# Substitutions in a minibinder against a CdiI immunity protein

The target is a CdiI immunity protein domain-containing protein from Comamonadaceae.

Target sequence: MRFELIDHLTKVYFGQDADILFGETGAEIMASYRESSTPAELAALRAEIADYLGSHDDVEAAFARDFPRDYIPEDFGTSAKQFLDSVLAAVQ

Starting binder: MSRRERRAIRREVLRLLRSALEGRGMSPREITYILLHVRPLLNQMGDPEYVEFLKNLNKEFLNKLVESLAEIAKETMKDKKWYKIFERRAAR

Here is the predicted structure of the unmutated complex.
Amino acid sequence: MRFELIDHLTKVYFGQDADILFGETGAEIMASYRESSTPAELAALRAEIADYLGSHDDVEAAFARDFPRDYIPEDFGTSAKQFLDSVLAAVQ
Amino acid sequence: MSRRERRAIRREVLRLLRSALEGRGMSPREITYILLHVRPLLNQMGDPEYVEFLKNLNKEFLNKLVESLAEIAKETMKDKKWYKIFERRAAR
């Protein structure tokens, strides 16, 4: 699967009950993600997001189709671009 | 029982478990691991079993459940890659 890290992130960390499991804000959720990741894994996620953004003319339609999220925290915005940019910022 | 009611109760049970586990000084990672394993059990339980579970949910039962879950988590989380296990179980 080409985008397996994005798939894992969206299905688990922004999935059902994410606010109870990992944290109420996107920042808190990503802190948990960073804590459980090596530098190499964080770099791989950054590369996957860059690849995804570069591979789609209509990122919003593609992301909504490919990676629906059960939990959408306010601090990470509502659009796919806002979400992916926020994730990138959190894993620098 | 409706899906909405089951979801609301599941979230409340998870919050109660989180609070009890925090009260025992368990780490956020340990608590998240436990809750991620409890959630599918609550989702897959049929209505008769769920009602019986809720009837028996009291302070004594919760304490025994938490102690058992903490022991299981301690043994299982010896593997540093516990977060990768979620991918193979396919979050739903």
């Amino acid at each position: 699967m080409r985008f397996e890290l994005i798939d894992h992130l969206t299905k688990v960390y922004f999935g059902q009950d994410a606010d109870i499991l990992f944290g109420e804000t996107g920042a808190e959720i990503m802190a948990s993600y960073r804590e459980s990741s090596t530098p190499a894994e964080l770099a791989a996620l950054r590369a996957e997001i860059a690849d995804y953004l570069g591979s789609h003319d209509d990122v919003e339609a593609a992301f909504a189709r490919d990676f629906p999220r059960d939990y959408i925290p306010e601090d990470f915005g509502t659009s796919a671009k806002q979400f992916l940019d926020s994730v990138l910022a959190a894993v620098q | 029982m409706s899906r909405r009611e089951r979801r609301a109760i599941r979230r409340e049970v998870l919050r109660l478990l989180r609070s009890a586990l925090e009260g025992r000084g368990m780490s956020p990672r340990e608590i998240t691991y436990i809750l991620l394993h409890v959630r599918p059990l609550l989702n897959q339980m049929g209505d008769p079993e769920y009602v019986e579970f809720l009837k028996n949910l009291n302070k004594e039962f919760l304490n025994k459940l938490v102690e058992s879950l903490a022991e299981i988590a301690k043994e299982t989380m010896k593997d540093k890659k516990w977060y990768k296990i979620f991918e193979r179980r396919a979050a739903r």

All structures and outcomes here are computed, so experiments might show different effects on binding.

## Trial 1: Leu14→Lys, Arg39→Val, Phe86→Trp

The predicted effect of these binder substitutions is negative. In helix 1, Lys14 keeps leucine's contact with target Ile20 but loses Asp17. In helix 2, Val39 lies against target Asp17 but cannot make arginine's hydrogen bond to the Gln16 backbone. Trp86 in helix 5 gains contacts around target His8, yet the binder shifts and its Arg10 and Arg11 lose their salt bridges to Asp17. Only improvements are carried forward, so the start remains the working design.

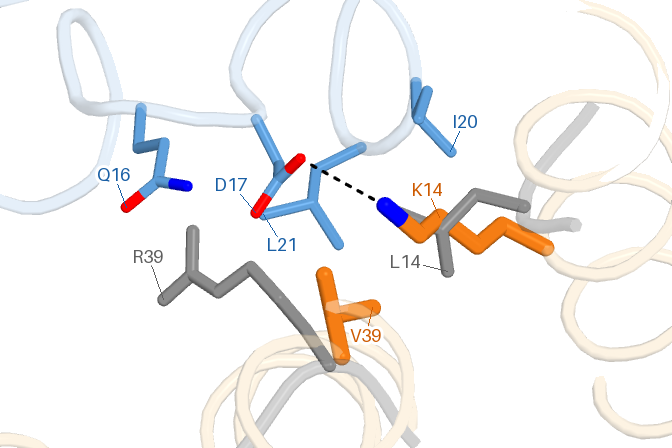
Leu14→Lys and Arg39→Val near target Gln16, Asp17, Ile20 and Leu21, with old side chains gray, new ones orange and target residues blue. Only one of the repeated predictions is pictured each time, with dashes for its possible hydrogen bonds; only those that persist from model to model count as bonds in the text.

## Trial 2: Leu14→Thr, Arg15→Ala, Leu36→Ser

This set is predicted to be very harmful. Originally, Leu14 and Arg15 cover target Ile20, while Leu36 in helix 2 meets target Leu21. The variant has no reliable placement, perhaps because smaller side chains leave this hydrophobic patch exposed.

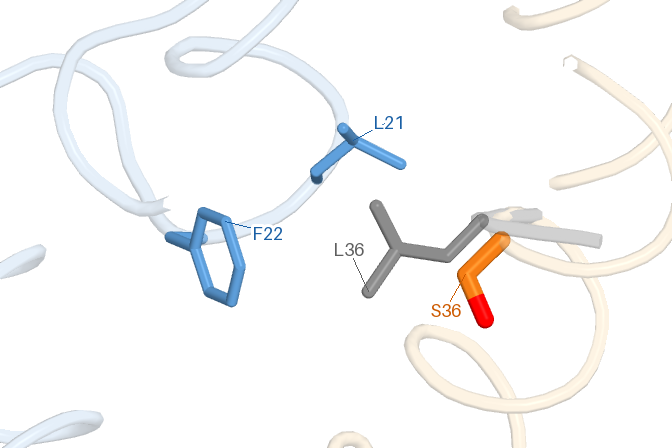
Leu36→Ser, overlaid on the earlier pose, beside target Leu21 and Phe22.

## Trial 3: Arg11→Gln, Arg15→Gln, Arg29→Met

The calculation disfavors these substitutions, and the binding mode becomes uncertain. Arg11 in helix 1 normally forms salt bridges with target Asp17 and Asp19, which neutral glutamine cannot do. Arg15 against target Ile20 and Arg29 (helix 2) against target Glu35 also change, so the cause may be shared.

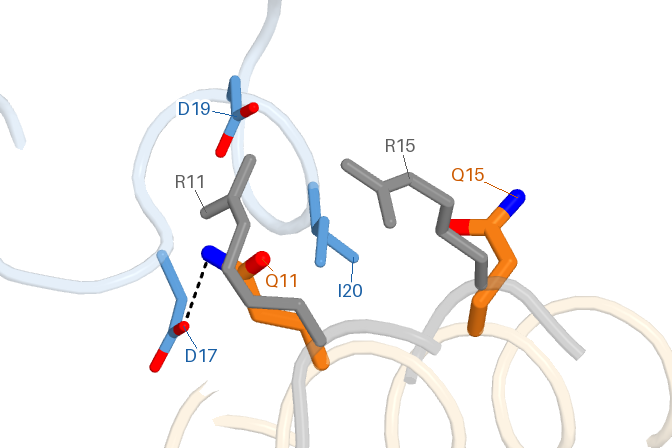
Arg11→Gln and Arg15→Gln near target Asp17, Asp19 and Ile20.

## Trial 4: Arg10→Phe, Arg11→His

This pair has a negative predicted effect. Both helix 1 arginines pair with target Asp17 in the working design. Phenylalanine is uncharged and histidine mostly so, which may explain why no trustworthy complex emerges.

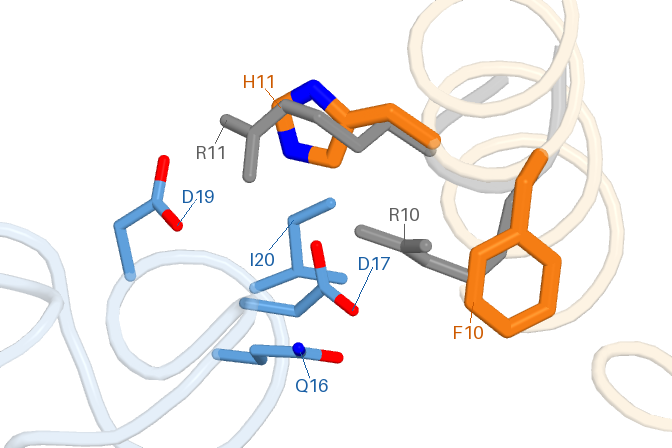
Arg10→Phe and Arg11→His, overlaid on the earlier pose, near target Asp17 and Asp19.

## Trial 5: Arg11→Ile, Arg29→Tyr, Lys84→Ala

The calculation strongly disfavors this combination. It removes positive side chains facing target Asp17 and Asp19 (Arg11), Glu35 (Arg29) and Glu41 (Lys84, helix 5). The binder's position is left unresolved, plausibly because it complements the acidic surface less well.

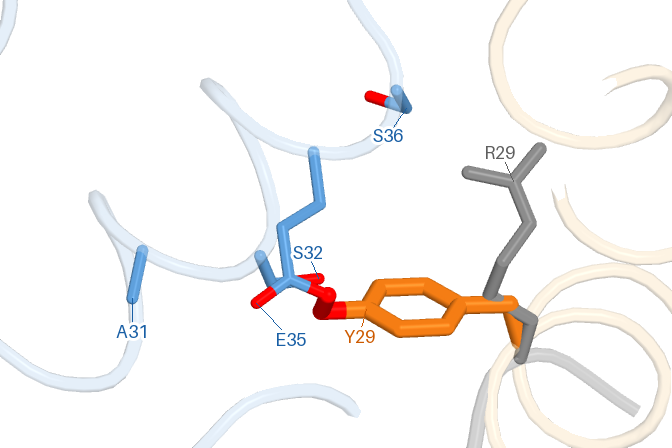
Arg29→Tyr near target Glu35 and Ser36.

## Trial 6: Arg29→Met, Leu35→His, Arg92→His

These substitutions are predicted to be harmful, leaving no dependable pose. Polar histidine may suit target Leu21 less well than Leu35 in helix 2 does, and Met29 removes a charge beside target Glu35. Arg92, at the binder's tail, has no lasting contact to lose.

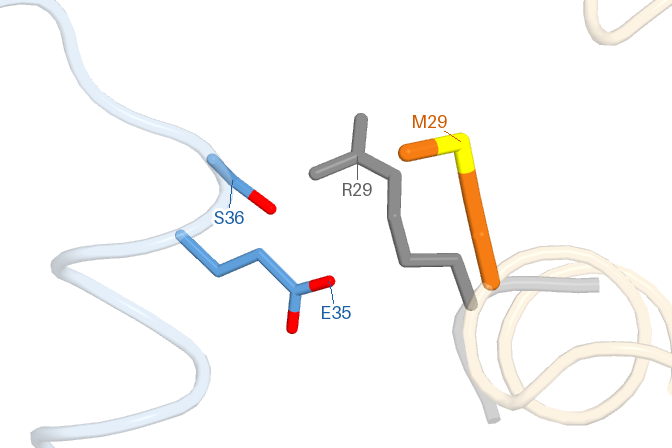
Arg29→Met, overlaid on the earlier pose, near target Glu35 and Ser36.

## Trial 7: Arg11→Leu, Tyr83→Phe

The predicted effect is strongly negative, and the docking becomes uncertain. Leucine could cover target Ile20 as Arg11 does, but cannot pair with the aspartates. Tyr83 in helix 5, which rests against target Ser36, loses only its hydroxyl, so the missing charge is the likelier cause.

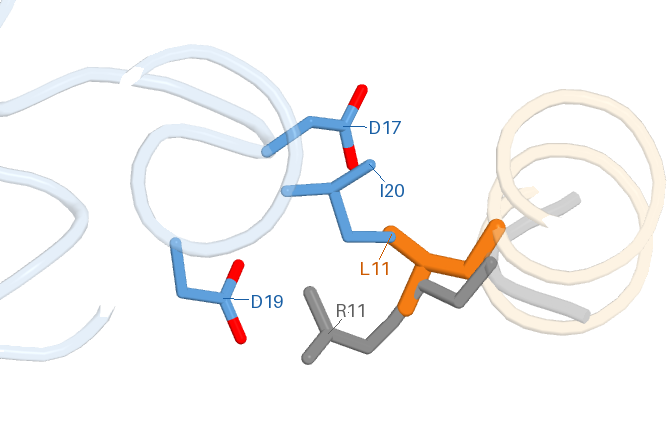
Arg11→Leu near target Asp17, Asp19 and Ile20.

## Trial 8: Arg39→Lys, Lys80→Arg

The calculation favors this pair, which enters the working design. Lys39 preserves the hydrogen bond to the target's Gln16 backbone. In helix 5, Lys80 has no persistent contact, whereas Arg80 hydrogen-bonds to the target's Ser36 backbone, touches Ser37 and forms a salt bridge with Glu41. Arginine's longer reach and broad guanidinium group probably help, although neither substitution is tested alone.

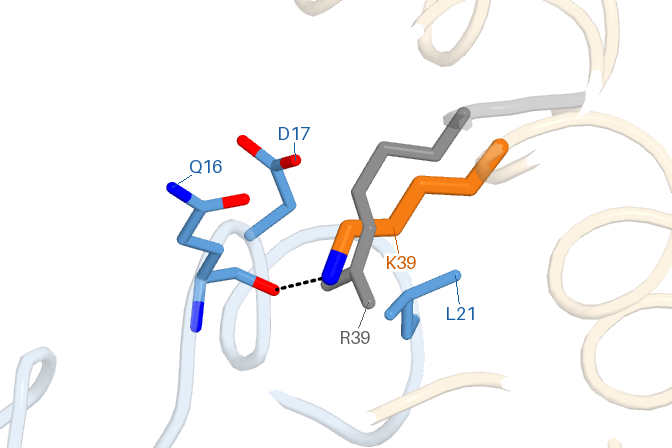
Arg39→Lys near target Gln16, Asp17 and Leu21.

## Trial 9: Arg80→Lys, Glu87→Asp

Although both preserve charge, these helix 5 substitutions are predicted to be harmful. Lys80 gives up arginine's contacts with target Ser36, Ser37 and Glu41. Asp87 still touches target His8 but loses glutamate's hydrogen bond to Tyr13. Reach appears to matter as well as charge.

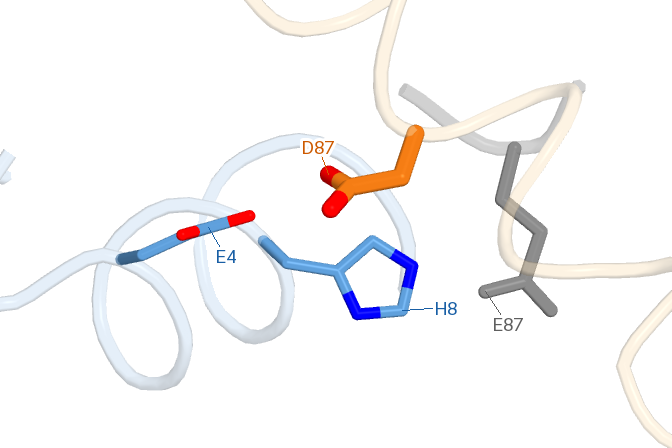
Glu87→Asp near target Glu4 and His8, with the old binder overlaid on the new pose.

## Trial 10: Leu14→Tyr, Lys39→His

The pair is predicted to be harmless but brings no gain, so it is not kept. Tyr14 trades target Asp17 for Leu21 while retaining Ile20, and His39 hydrogen-bonds to target Asp17 instead of the Gln16 backbone. The binder shifts, and its Arg10 and Arg11 release Asp17. Binder Arg7 now pairs with Asp17 and Asp19, which may compensate.

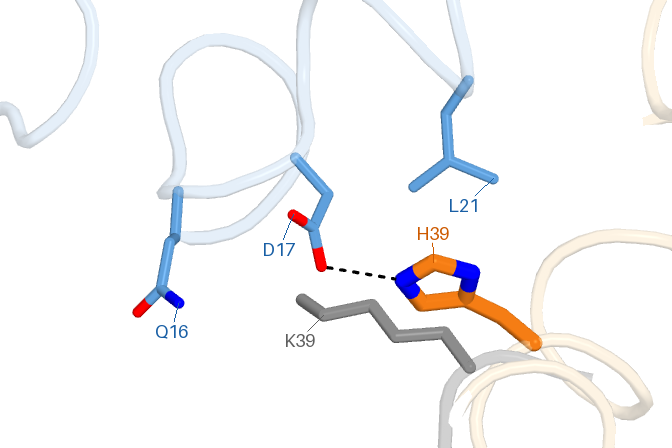
Lys39→His near target Gln16, Asp17 and Leu21.

## Trial 11: Lys39→Gly, Ala91→Phe

A large negative effect is predicted. Glycine drops the hydrogen bond to the target's Gln16 backbone and may loosen helix 2, and binder Arg11 loses its salt bridge to target Asp17. Phe91 in helix 5 meets target Lys11 and Val12 just as alanine does, so its bulk finds no new partner.

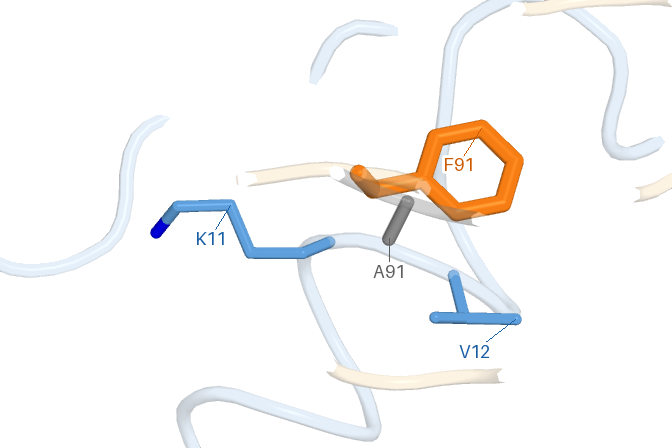
Ala91→Phe beside target Lys11 and Val12.

## Trial 12: Arg11→Phe, Lys84→Arg

This pair is heavily disfavored by the calculation and yields no convincing pose. Lys84 only grazes the target around Ser36 and Glu41, and arginine preserves its charge. Suspicion therefore falls on Phe11, which cannot replace the salt bridges to target Asp17 and Asp19.

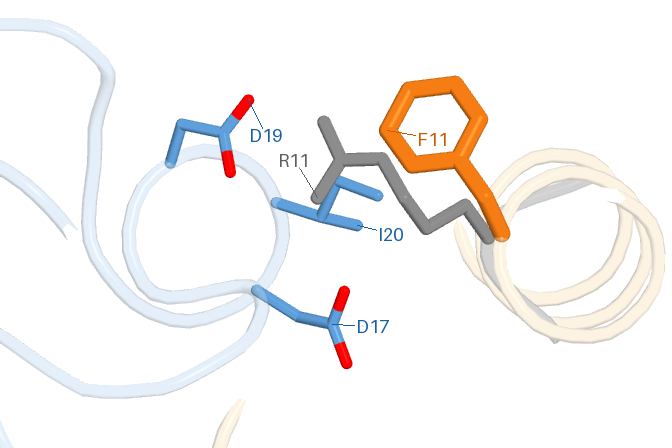
Arg11→Phe, overlaid on the earlier pose, near target Asp17, Asp19 and Ile20.

## Trial 13: Thr32→Gly, Ala91→Gly

The predicted effect is negative. Thr32 in helix 2 hydrogen-bonds to the target's Leu21 backbone and sits against Phe22, while glycine hardly reaches either. Gly91 loses alanine's contact with target Lys11 and Val12. Even small side chains seem useful here, and glycine may also destabilize both helices.

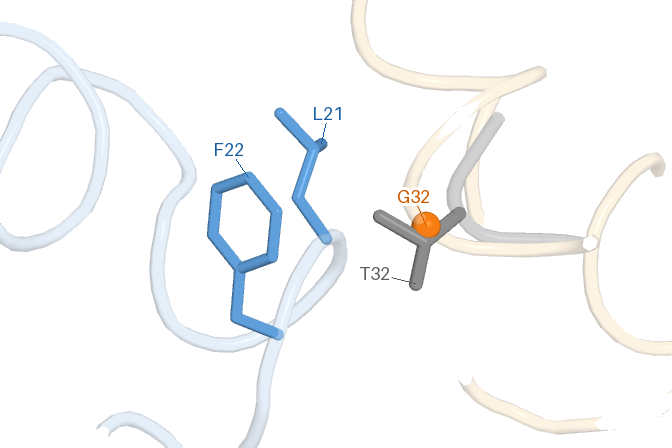
Thr32→Gly beside target Leu21 and Phe22.

## Trial 14: Arg15→Asp, Asn43→His

The calculation disfavors the pair. In helix 2, His43 hydrogen-bonds to target Gln16 and Asp17, where asparagine only brushes Gln16. However, Asp15 largely loses target Ile20 and brings negative charge toward an acidic region. The binder shifts, breaking its Arg11 salt bridge and Thr32 hydrogen bond to target Asp17 and Leu21, respectively. These losses apparently outweigh the gains.

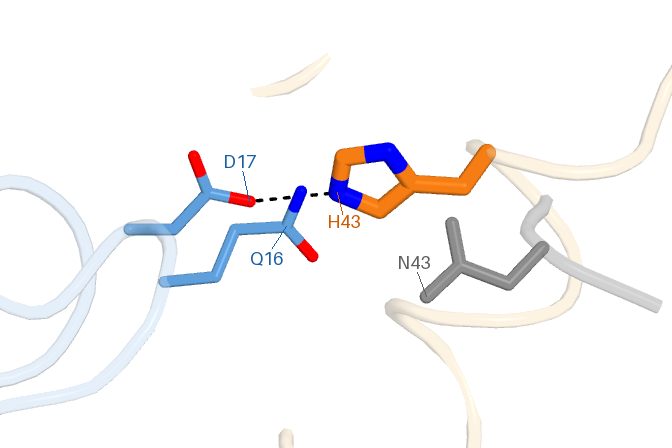
Asn43→His near target Gln16 and Asp17.

## Trial 15: Pro28→Lys, Ile31→Thr, Arg88→Glu

This set is predicted to be helpful and joins the working design. In helix 2, Lys28 hydrogen-bonds to the target's Phe22 backbone, where proline has no steady contact, while position 31 stays off the interface. In helix 5, Glu88 exchanges arginine's salt bridge with target Glu4 for a hydrogen bond to His8. Binder Lys39 also gains a salt bridge to target Asp17. The new polar contacts may explain the benefit, but no single substitution can take the credit.

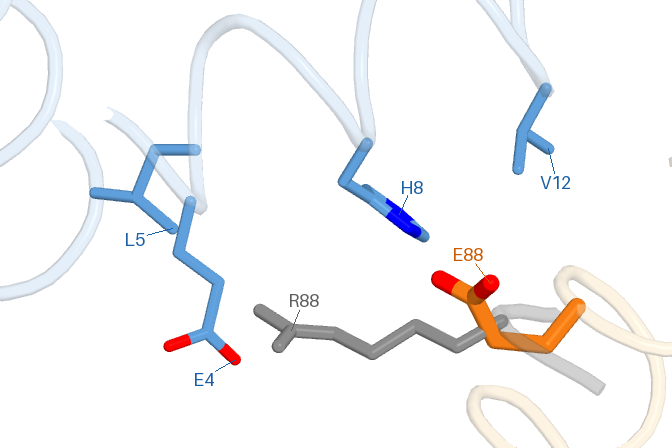
Arg88→Glu near target Glu4 and His8.

## Trial 16: Leu35→Ile, Leu36→Val, Glu87→Asp

The calculation predicts considerable harm and cannot place the binder reliably. The leucines cover target Leu21 and Phe22, and their β-branched replacements may fit less well and weaken helix 2. Asp87 may be too short for glutamate's hydrogen bonds to target His8 and Tyr13.

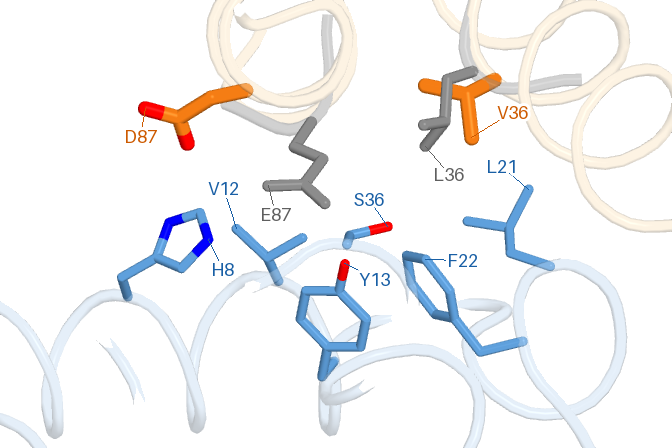
Leu36→Val and Glu87→Asp, overlaid on the earlier pose, near target His8, Tyr13, Leu21 and Phe22.

## Trial 17: Arg80→Lys, Glu87→Leu

These substitutions are disfavored by the calculation. Lys80 again fails to hold target Ser36 and Glu41. Leu87 cannot form glutamate's hydrogen bonds and only skims target His8, Val12 and Tyr13, suggesting that this site needs a polar tip as well as length.

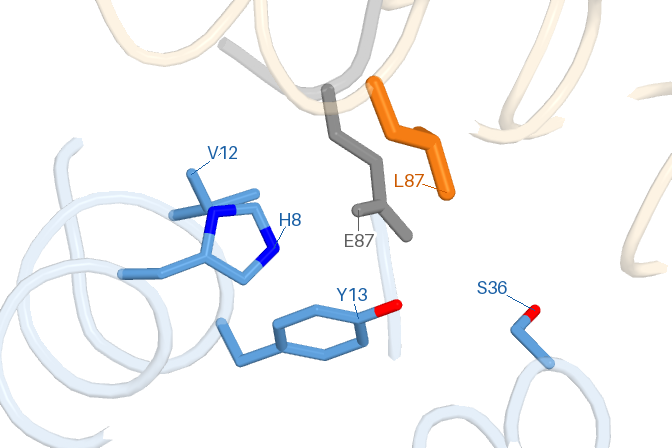
Glu87→Leu near target His8, Val12 and Tyr13.

## Trial 18: Glu12→Ile, Lys84→Arg

The predicted effect is essentially neutral, and the working design stands. Position 12 in helix 1 has no stable target contact with either side chain. Arg84 keeps lysine's hydrogen bond to the target's Ser36 backbone and adds a salt bridge with Glu41, perhaps redundant because binder Arg80 already makes one.

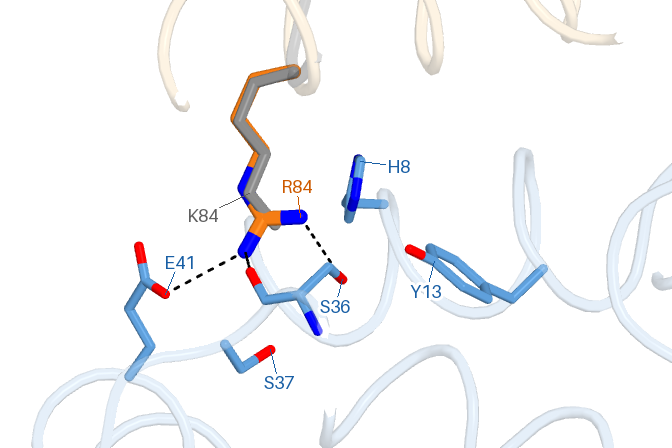
Lys84→Arg near target Ser36, Ser37 and Glu41.

## What this target wants from a binder

The best design comes from trial 15 and carries Pro28→Lys, Ile31→Thr, Arg39→Lys, Lys80→Arg and Arg88→Glu. It is predicted to be far better than the start, with a confidently modelled interface.

Final binder: MSRRERRAIRREVLRLLRSALEGRGMSKRETTYILLHVKPLLNQMGDPEYVEFLKNLNKEFLNKLVESLAEIAKETMKDRKWYKIFEERAAR

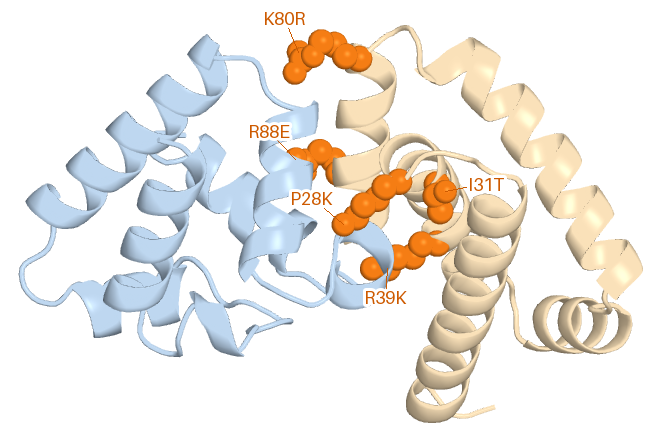
The final complex, with the target pale blue, the binder pale orange and the substituted side chains as orange spheres.

Since substitutions always come in groups, the preferences at individual positions are inferences. In helix 1, the predictions favor arginines at 10 and 11 facing the target's Asp17 and Asp19, with long side chains at 14 and 15 nearby. In helix 2, they favor leucines at 35 and 36 over target Leu21 and Phe22, and hydrogen-bond donors for the exposed target backbone: Lys28, Thr32 and Lys39. In helix 5, they favor Arg80 reaching target Ser36 and Glu41, Glu87 reaching His8 and Tyr13, Glu88 beside His8, and Ala91 against Val12.

The predictions argue against removing Arg11's charge, shortening the side chains at 36, 80 or 87, and putting glycine in the interface helices. They also give little reward for new contacts that come at the expense of established ones.